The starting design is a nanobody set against a DUF6894 family protein from Acetobacteraceae. Its structures and all the binding outcomes below are predictions, with no laboratory measurement behind them.

Target sequence: MPRFFFDIDDGETQSTDEEGTELLDGEAASREATSVLPEIARNRRLGGNRRDLTCDVRNGGGQVIFTTSLSQVGRWLKQPLQEVS

Starting nanobody, numbered sequentially along the chain: EVQLVESGGGLVEAGGSLRLSCVASGLTSLLYETAWFRQVPGQEREFVSHIGSSSGDTYYADSVKGRFTISRDNAKNAMYLQMNELKPDDTAVYYCAAMLPNIGSPSDPSGVDFWGQGTQVTVSS

Computed backbone of the complex, before any changes:
Amino acid sequence: MPRFFFDIDDGETQSTDEEGTELLDGEAASREATSVLPEIARNRRLGGNRRDLTCDVRNGGGQVIFTTSLSQVGRWLKQPLQEVS
Amino acid sequence: EVQLVESGGGLVEAGGSLRLSCVASGLTSLLYETAWFRQVPGQEREFVSHIGSSSGDTYYADSVKGRFTISRDNAKNAMYLQMNELKPDDTAVYYCAAMLPNIGSPSDPSGVDFWGQGTQVTVSS
């Protein structure tokens, strides 16, 4: 099976995958990349009001063939504590 | 829920052998790698061994090379550490760890996403 490489940026740390994962094809790799981002968001603490998670899928030739992102944006519509000067 | 369950720890005399097992469940992504770490109370967790999920390449800390052997059984979703020629210095809590791939081997405990509960290995003189 072809091998795909998953480079992940969680907004604080960027990793470069040098191990790779053998998967049936590029569609399988795209599904794996898409499904891992919610797992990261669930398992790693979110910071601030904006968090952007990105996963790039590279093929065996080193070319990025798929990118996916997950963004969570929160904003206060009323301040929970009125201590802003 | 991700669970990493270690087993096989115990008390053994120096020169003896133990075999540790780690069974992973709840890892829904195929991207996670697993590795062995150990910790002496009051010290940082230190890398022991890793086997690459695709490559099958094995990695060992210098202090255990030639004495420890890592292996994997994909059918059982299990990773094993055969520990031979045990020394009192090998006394520690041994942890199974799961992390997403990074540059080089997974030797940095700060990059670990999930830890097991640990299994105590005690080597008496």

CDR1 lies against a target helix, at Glu32, Val36 and Glu39, and reaches the strand residue Phe6. CDR2 serines hydrogen-bond to the target's loop at Glu19 and Gly20. CDR3 stretches from that loop's Thr16 and Asp17 across to Ile40, Asn43 and Arg44.

Q: CDR3's Pro101 rests on the target's Asp17. What does P101L do?

A: It is predicted to weaken binding. Leucine meets the target's Ile8 instead, and proline's rigid ring may have helped shape the loop.

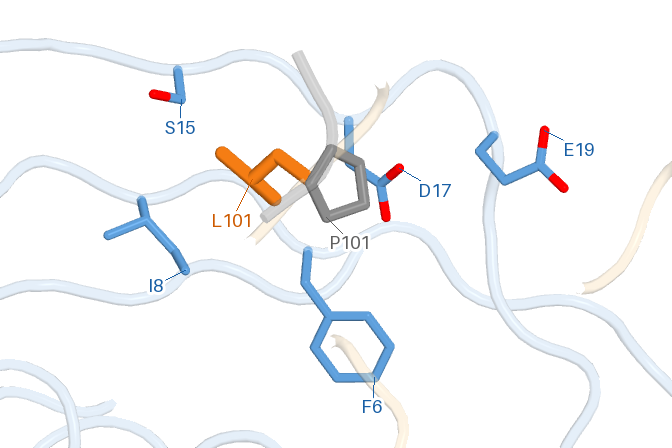
P101L near the target's Ile8 and Asp17, with the old side chain gray, the new one orange and target residues blue. Throughout, dashed lines are the polar contacts of just the one model drawn; the discussion ignores those that don't recur across predictions.

Q: CDR1's Leu31 nestles against the target's Phe6, Thr21 and Val36. How does L31M fare?

A: It is computed to be strongly unfavorable. Methionine keeps Phe6 and Val36 but loses Thr21, suggesting that shape matters here as well as hydrophobicity.

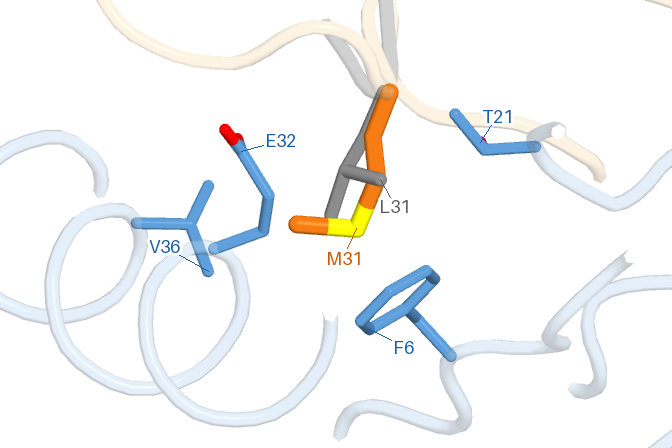
L31M among the target's Phe6, Thr21 and Val36.

Q: In CDR1, Thr28 hydrogen-bonds to the target's Glu39, and Ser29 grazes the same helix. What about T28A with S29A?

A: The pair is predicted to be very damaging, and no reliable binding pose emerges. Removing hydroxyls beside an acidic helix could be costly, though the two mutations cannot be separated.

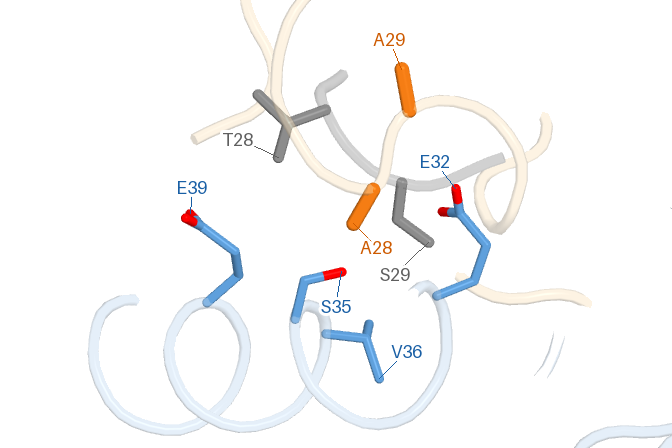
T28A and S29A beside the target's Glu32, Val36 and Glu39.

Q: CDR2's Ser55 hydrogen-bonds to the target's Glu19 through backbone and side chain. What follows from S55D?

A: This design is predicted to impair binding severely. Aspartate forms a salt bridge with the target's Arg3 but sits close to Glu19, and CDR2's hydrogen bonds to Glu19 and Gly20 disappear. Repulsion probably outweighs the new pairing.

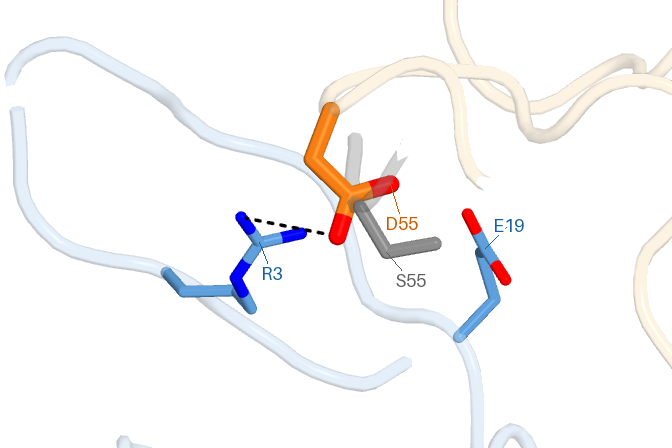
S55D with the target's Arg3 and Glu19.

Q: Back at the binder's Leu31, on the target's Phe6, Thr21 and Val36, what does L31K bring?

A: The result is computed to be highly unfavorable, and the nanobody's placement becomes uncertain. A charge is likely hard to bury in this largely nonpolar patch.

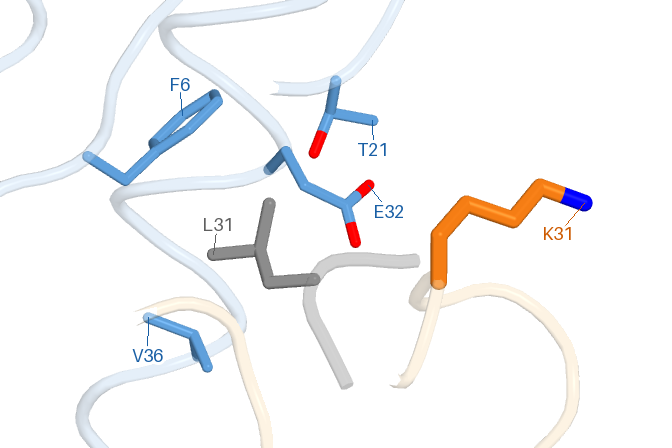
L31K laid onto the earlier design's pose, near the target's Phe6, Thr21 and Val36.

Q: CDR3's Leu100 leans on the target's Ile40. How does L100W compare?

A: Tryptophan is predicted to weaken binding greatly. It spreads over the target's Val36, Glu39, Ile40 and Asn43, while the binder's Ser53 loses its backbone hydrogen bond to Glu19. The bulky ring may shift the whole nanobody.

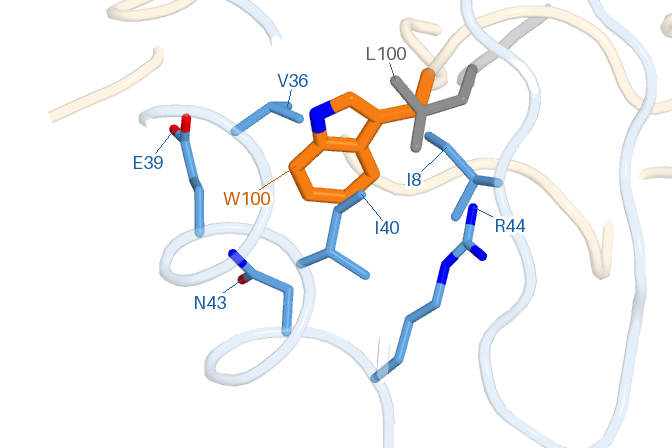
L100W by the target's Val36, Glu39, Ile40 and Asn43.

Q: And if the binder's Leu31, touching the target's Phe6, Thr21 and Val36, is shortened by L31V?

A: That is predicted to be severely damaging, leaving no dependable pose. Valine may lack the reach. With methionine and lysine also faring badly, leucine's particular shape seems to suit the patch.

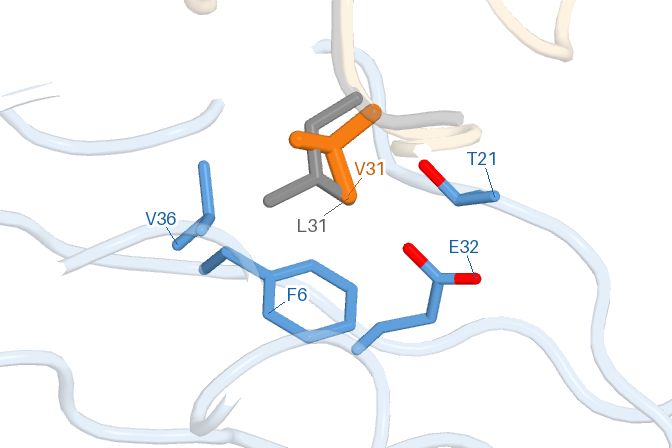
L31V with the target's Phe6, Thr21 and Val36.

Q: In CDR3, Ser107 makes no lasting target contact and Asp113 forms a salt bridge with the target's Arg44. What do S107T and D113E do?

A: Together they are predicted to impair binding sharply. Thr107 stays clear of the target, while Glu113 keeps the bridge and adds hydrogen bonds to the target's Asn43. However, the binder's Thr28 and Ser54 lose theirs, perhaps through a shift in seating. Neither mutation can be singled out.

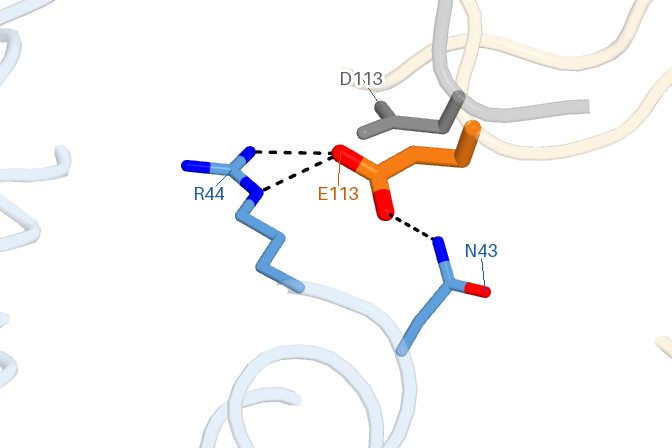
D113E beside the target's Asn43 and Arg44.

Q: The binder's Ser29 brushes the target's Glu32, Val36 and Glu39, and its Gly104 brushes Glu18. What comes of S29A with G104A?

A: The combination is computed to be very unfavorable, with no trustworthy pose. S29A also featured in the earlier alanine pair, which casts suspicion on it, but losing glycine's flexibility could matter too.

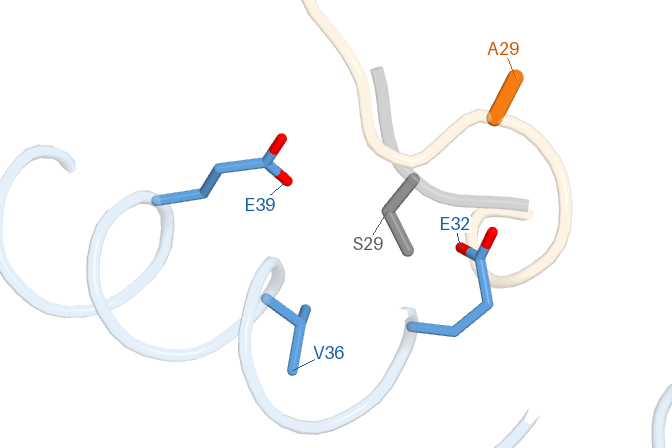
S29A near the target's Glu32, Val36 and Glu39.

Q: CDR1's Glu33 lies against the target's Glu19, acid beside acid. What is the effect of E33T?

A: It is predicted to strengthen binding, and this design becomes the incumbent. Threonine only skims Glu19, which the binder's Pro101 now contacts, and its Asn102 hydrogen-bonds to the target's Thr16 backbone. Relieving the repulsion apparently outweighs the loss of Ser54's and Ser55's hydrogen bonds to Glu19.

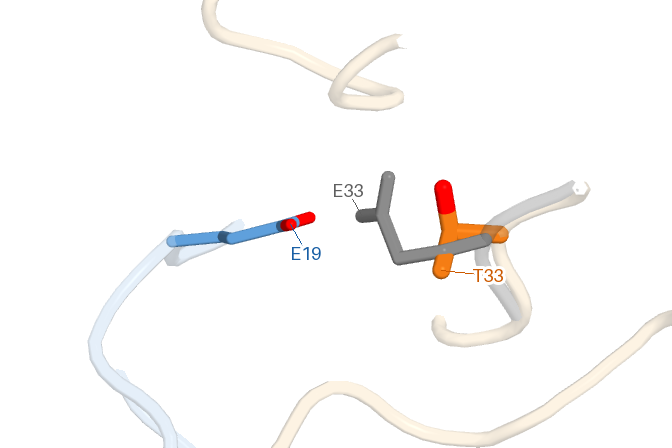
E33T next to the target's Glu19.

Q: The binder's neighboring Thr34 has no persistent contact with the target. What happens on adding T34R?

A: The mutation is predicted to be advantageous, so the incumbent now carries E33T and T34R. Arginine makes no steady contact either, yet the binder's Thr28 and Ser29 gain backbone hydrogen bonds to the target's Glu39, and Ser53 bonds to Thr21. The effect looks indirect, perhaps through loop shape or overall charge.

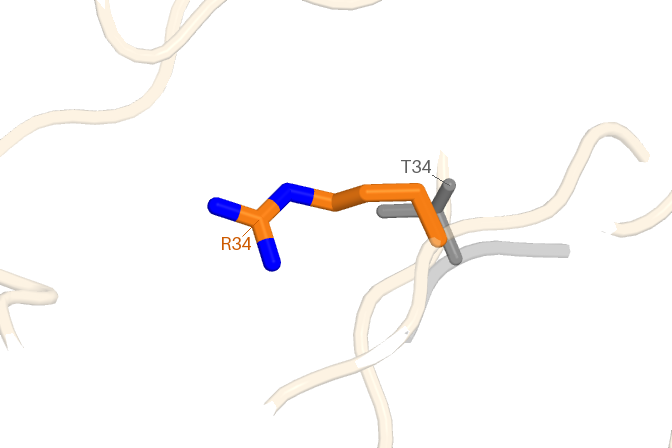
T34R, with no target residue near enough to draw.

Q: The binder's Ser53 touches and hydrogen-bonds to the target's Thr21, while Ile103 pairs backbones with Thr16 and rests on Thr16 and Glu18. How do S53K and I103R fare?

A: They are predicted to weaken binding substantially. Lys53 forms a salt bridge with the target's Asp17, and Arg103 with Glu18, but the backbone pairing goes and CDR1 loses contacts with Thr21, Val36 and Glu39. The bridges may come at the expense of fit.

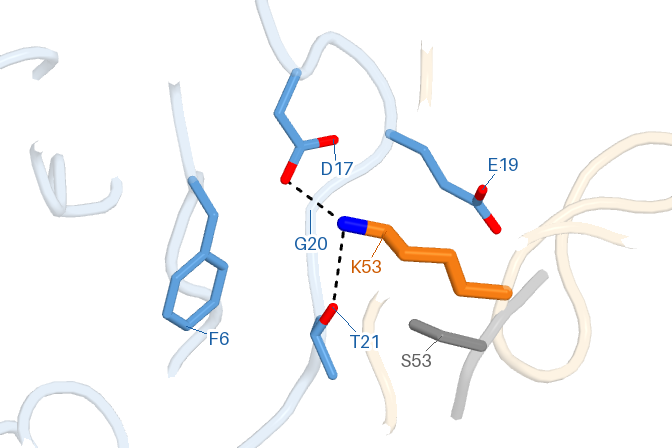
S53K near the target's Asp17, Glu19 and Thr21.

Q: What about S53K alone, replacing the binder serine that sits on the target's Thr21?

A: This too is predicted to be highly damaging, so lysine could account for the previous result. It again reaches the target's Asp17, while the binder's Leu31 loses Thr21 and Ser29 loses its bond to Glu39. The long side chain probably crowds this spot.

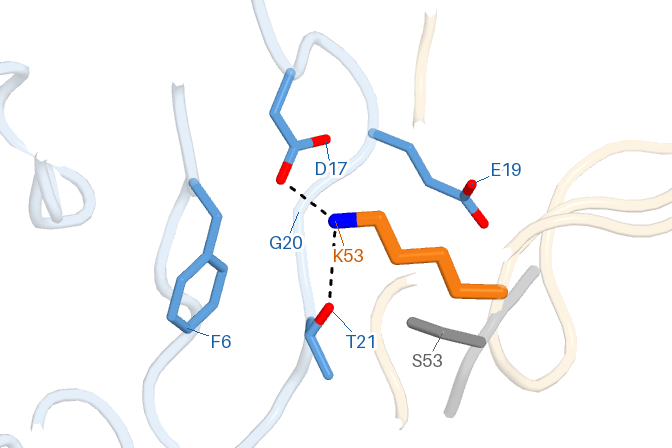
S53K with the target's Asp17, Glu19, Gly20 and Thr21.

Q: The binder's Ile103 lies along the target's Thr16 and Glu18, and Asp113 pairs with Arg44. What do I103R and D113E do together?

A: They are predicted to improve binding, and both join the incumbent. Arg103 preserves the backbone hydrogen bond and side-chain contacts, Glu113 preserves the salt bridge, and Pro101 regains the target's Glu19. Positive charge may suit this acidic loop, but the credit cannot be divided. Each mutation appeared earlier in a losing pair, so context matters.

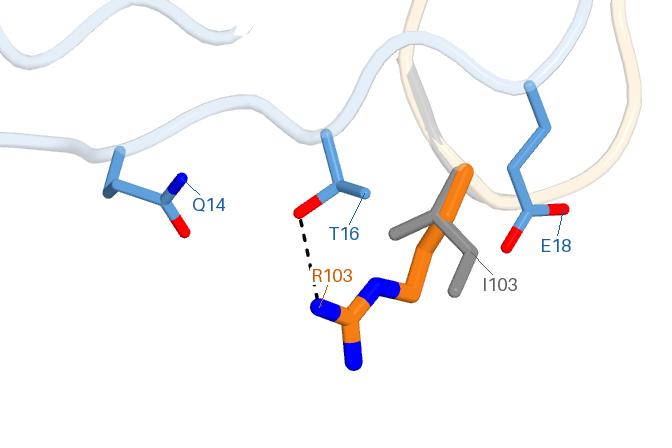
I103R by the target's Gln14, Thr16 and Glu18.

Q: The binder's Ser53 still rests on the target's Thr21. What does S53D change?

A: Aspartate is computed to be markedly unfavorable. It keeps Thr21 and hydrogen-bonds to the target's Glu22 backbone, but the binder's Arg103 loses its Thr16 hydrogen bond and Glu18 contact. With both charges faring poorly, this position seems to prefer something small and neutral.

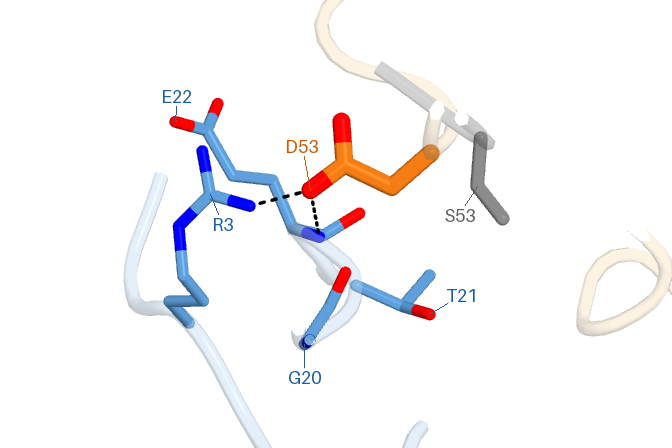
S53D near the target's Gly20, Thr21 and Glu22.

Q: The binder's Thr33 skims the target's Glu19, and Glu113 bridges to Arg44. How about T33S with E113D?

A: The pair is predicted to impair binding. Both positions keep their contacts, yet the binder's Thr28 and Ser29 lose backbone hydrogen bonds to the target's Glu39, and Ser29 leaves Val36. CDR1 may sit less snugly, though either mutation could be responsible.

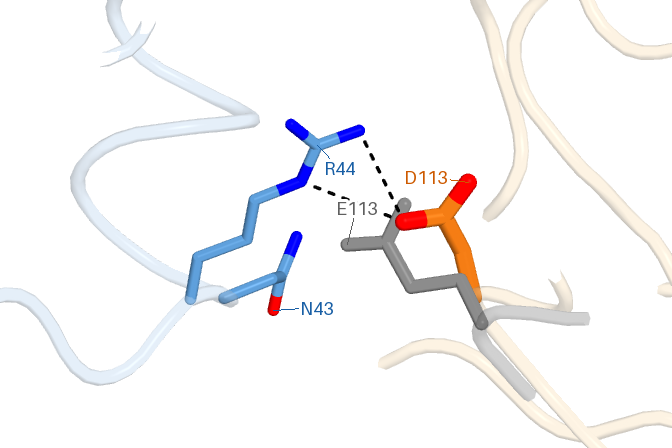
E113D beside the target's Asn43 and Arg44.

Q: The binder's Leu100 contacts the target's Ile40, and Arg103 holds Thr16 and Glu18. What results from L100Y with R103K?

A: This design is predicted to weaken binding considerably. Tyrosine trades Ile40 for the target's Ile8 and a hydrogen bond to the Phe6 backbone, while lysine scarcely reaches Thr16 and Glu18. Both lose their original grip, so either could explain it.

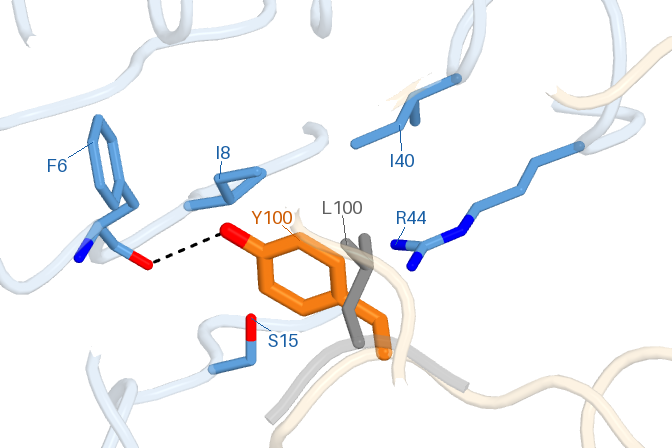
L100Y among the target's Phe6, Ile8 and Ile40.

Q: What does R103Y do, where the binder's arginine pairs backbones with the target's Thr16 and lies on Glu18?

A: It is predicted to be strongly damaging. Tyrosine merely grazes the target's Ser15 and Thr16, and the backbone hydrogen bond is gone. Its ring probably fits poorly along this loop.

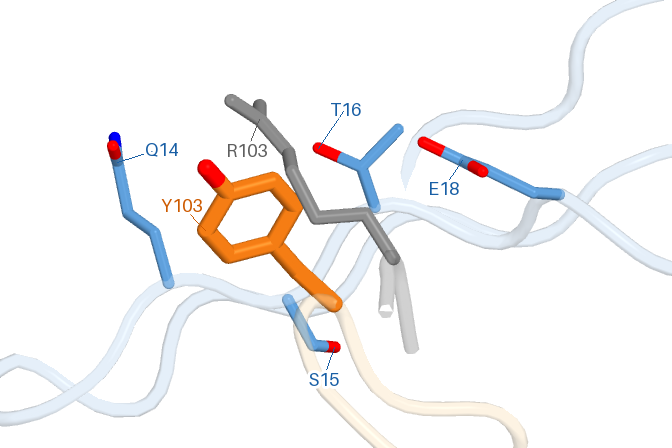
R103Y near the target's Ser15, Thr16 and Glu18.

Q: The binder's Gly104 lightly touches the target's Glu18. What is the outcome of G104R?

A: It is computed to be very unfavorable. Arginine finds no stable partner, and the binder's Asn102 loses its hydrogen bond to the target's Thr16 backbone. The loop may need glycine's flexibility, which would also fit the design containing G104A.

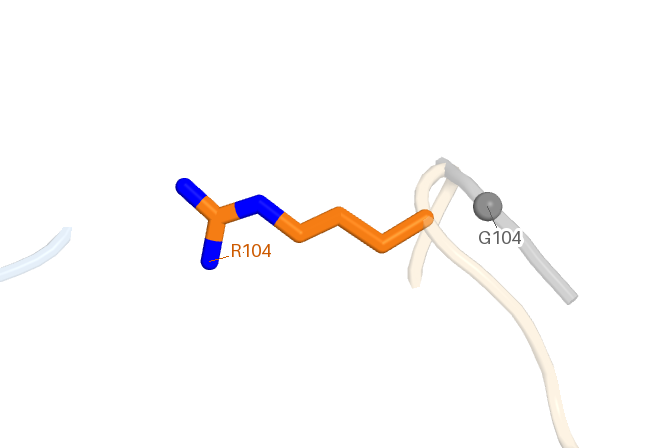
G104R, with no target residue close enough to show.

The best design overall carries E33T, T34R, I103R and D113E. It is predicted to bind far better than the start, with a confidently modelled interface.

Final sequence: EVQLVESGGGLVEAGGSLRLSCVASGLTSLLYTRAWFRQVPGQEREFVSHIGSSSGDTYYADSVKGRFTISRDNAKNAMYLQMNELKPDDTAVYYCAAMLPNRGSPSDPSGVEFWGQGTQVTVSS

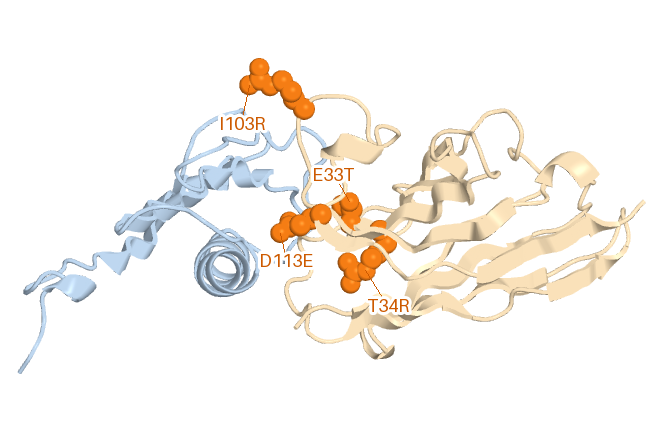
The final complex, with the target pale blue, the binder pale orange and the side chains that differ from the start as orange spheres.

For this target, the predictions favor leucine at binder position 31, on the Phe6, Thr21 and Val36 patch, and another leucine at 100, on Ile40. They favor keeping the binder's Thr28 and Ser29 as hydrogen-bond partners for the target's Glu39, and an acid at 113 facing Arg44, with glutamate in the best design.

Along the target's acidic loop, they favor neutral threonine at binder position 33, serines at 53 and 55, proline at 101 and glycine at 104. Position 103 should preserve the backbone pairing with the target's Thr16, as arginine does in the best design. Arginine at 34 appears to help indirectly.

The changes to avoid are aromatic rings at binder positions 100 and 103, a charge at 31 or 53, and added acid beside the target's Glu19. In these models, a new salt bridge or a broader contact often fails to pay when the other loops lose their hold.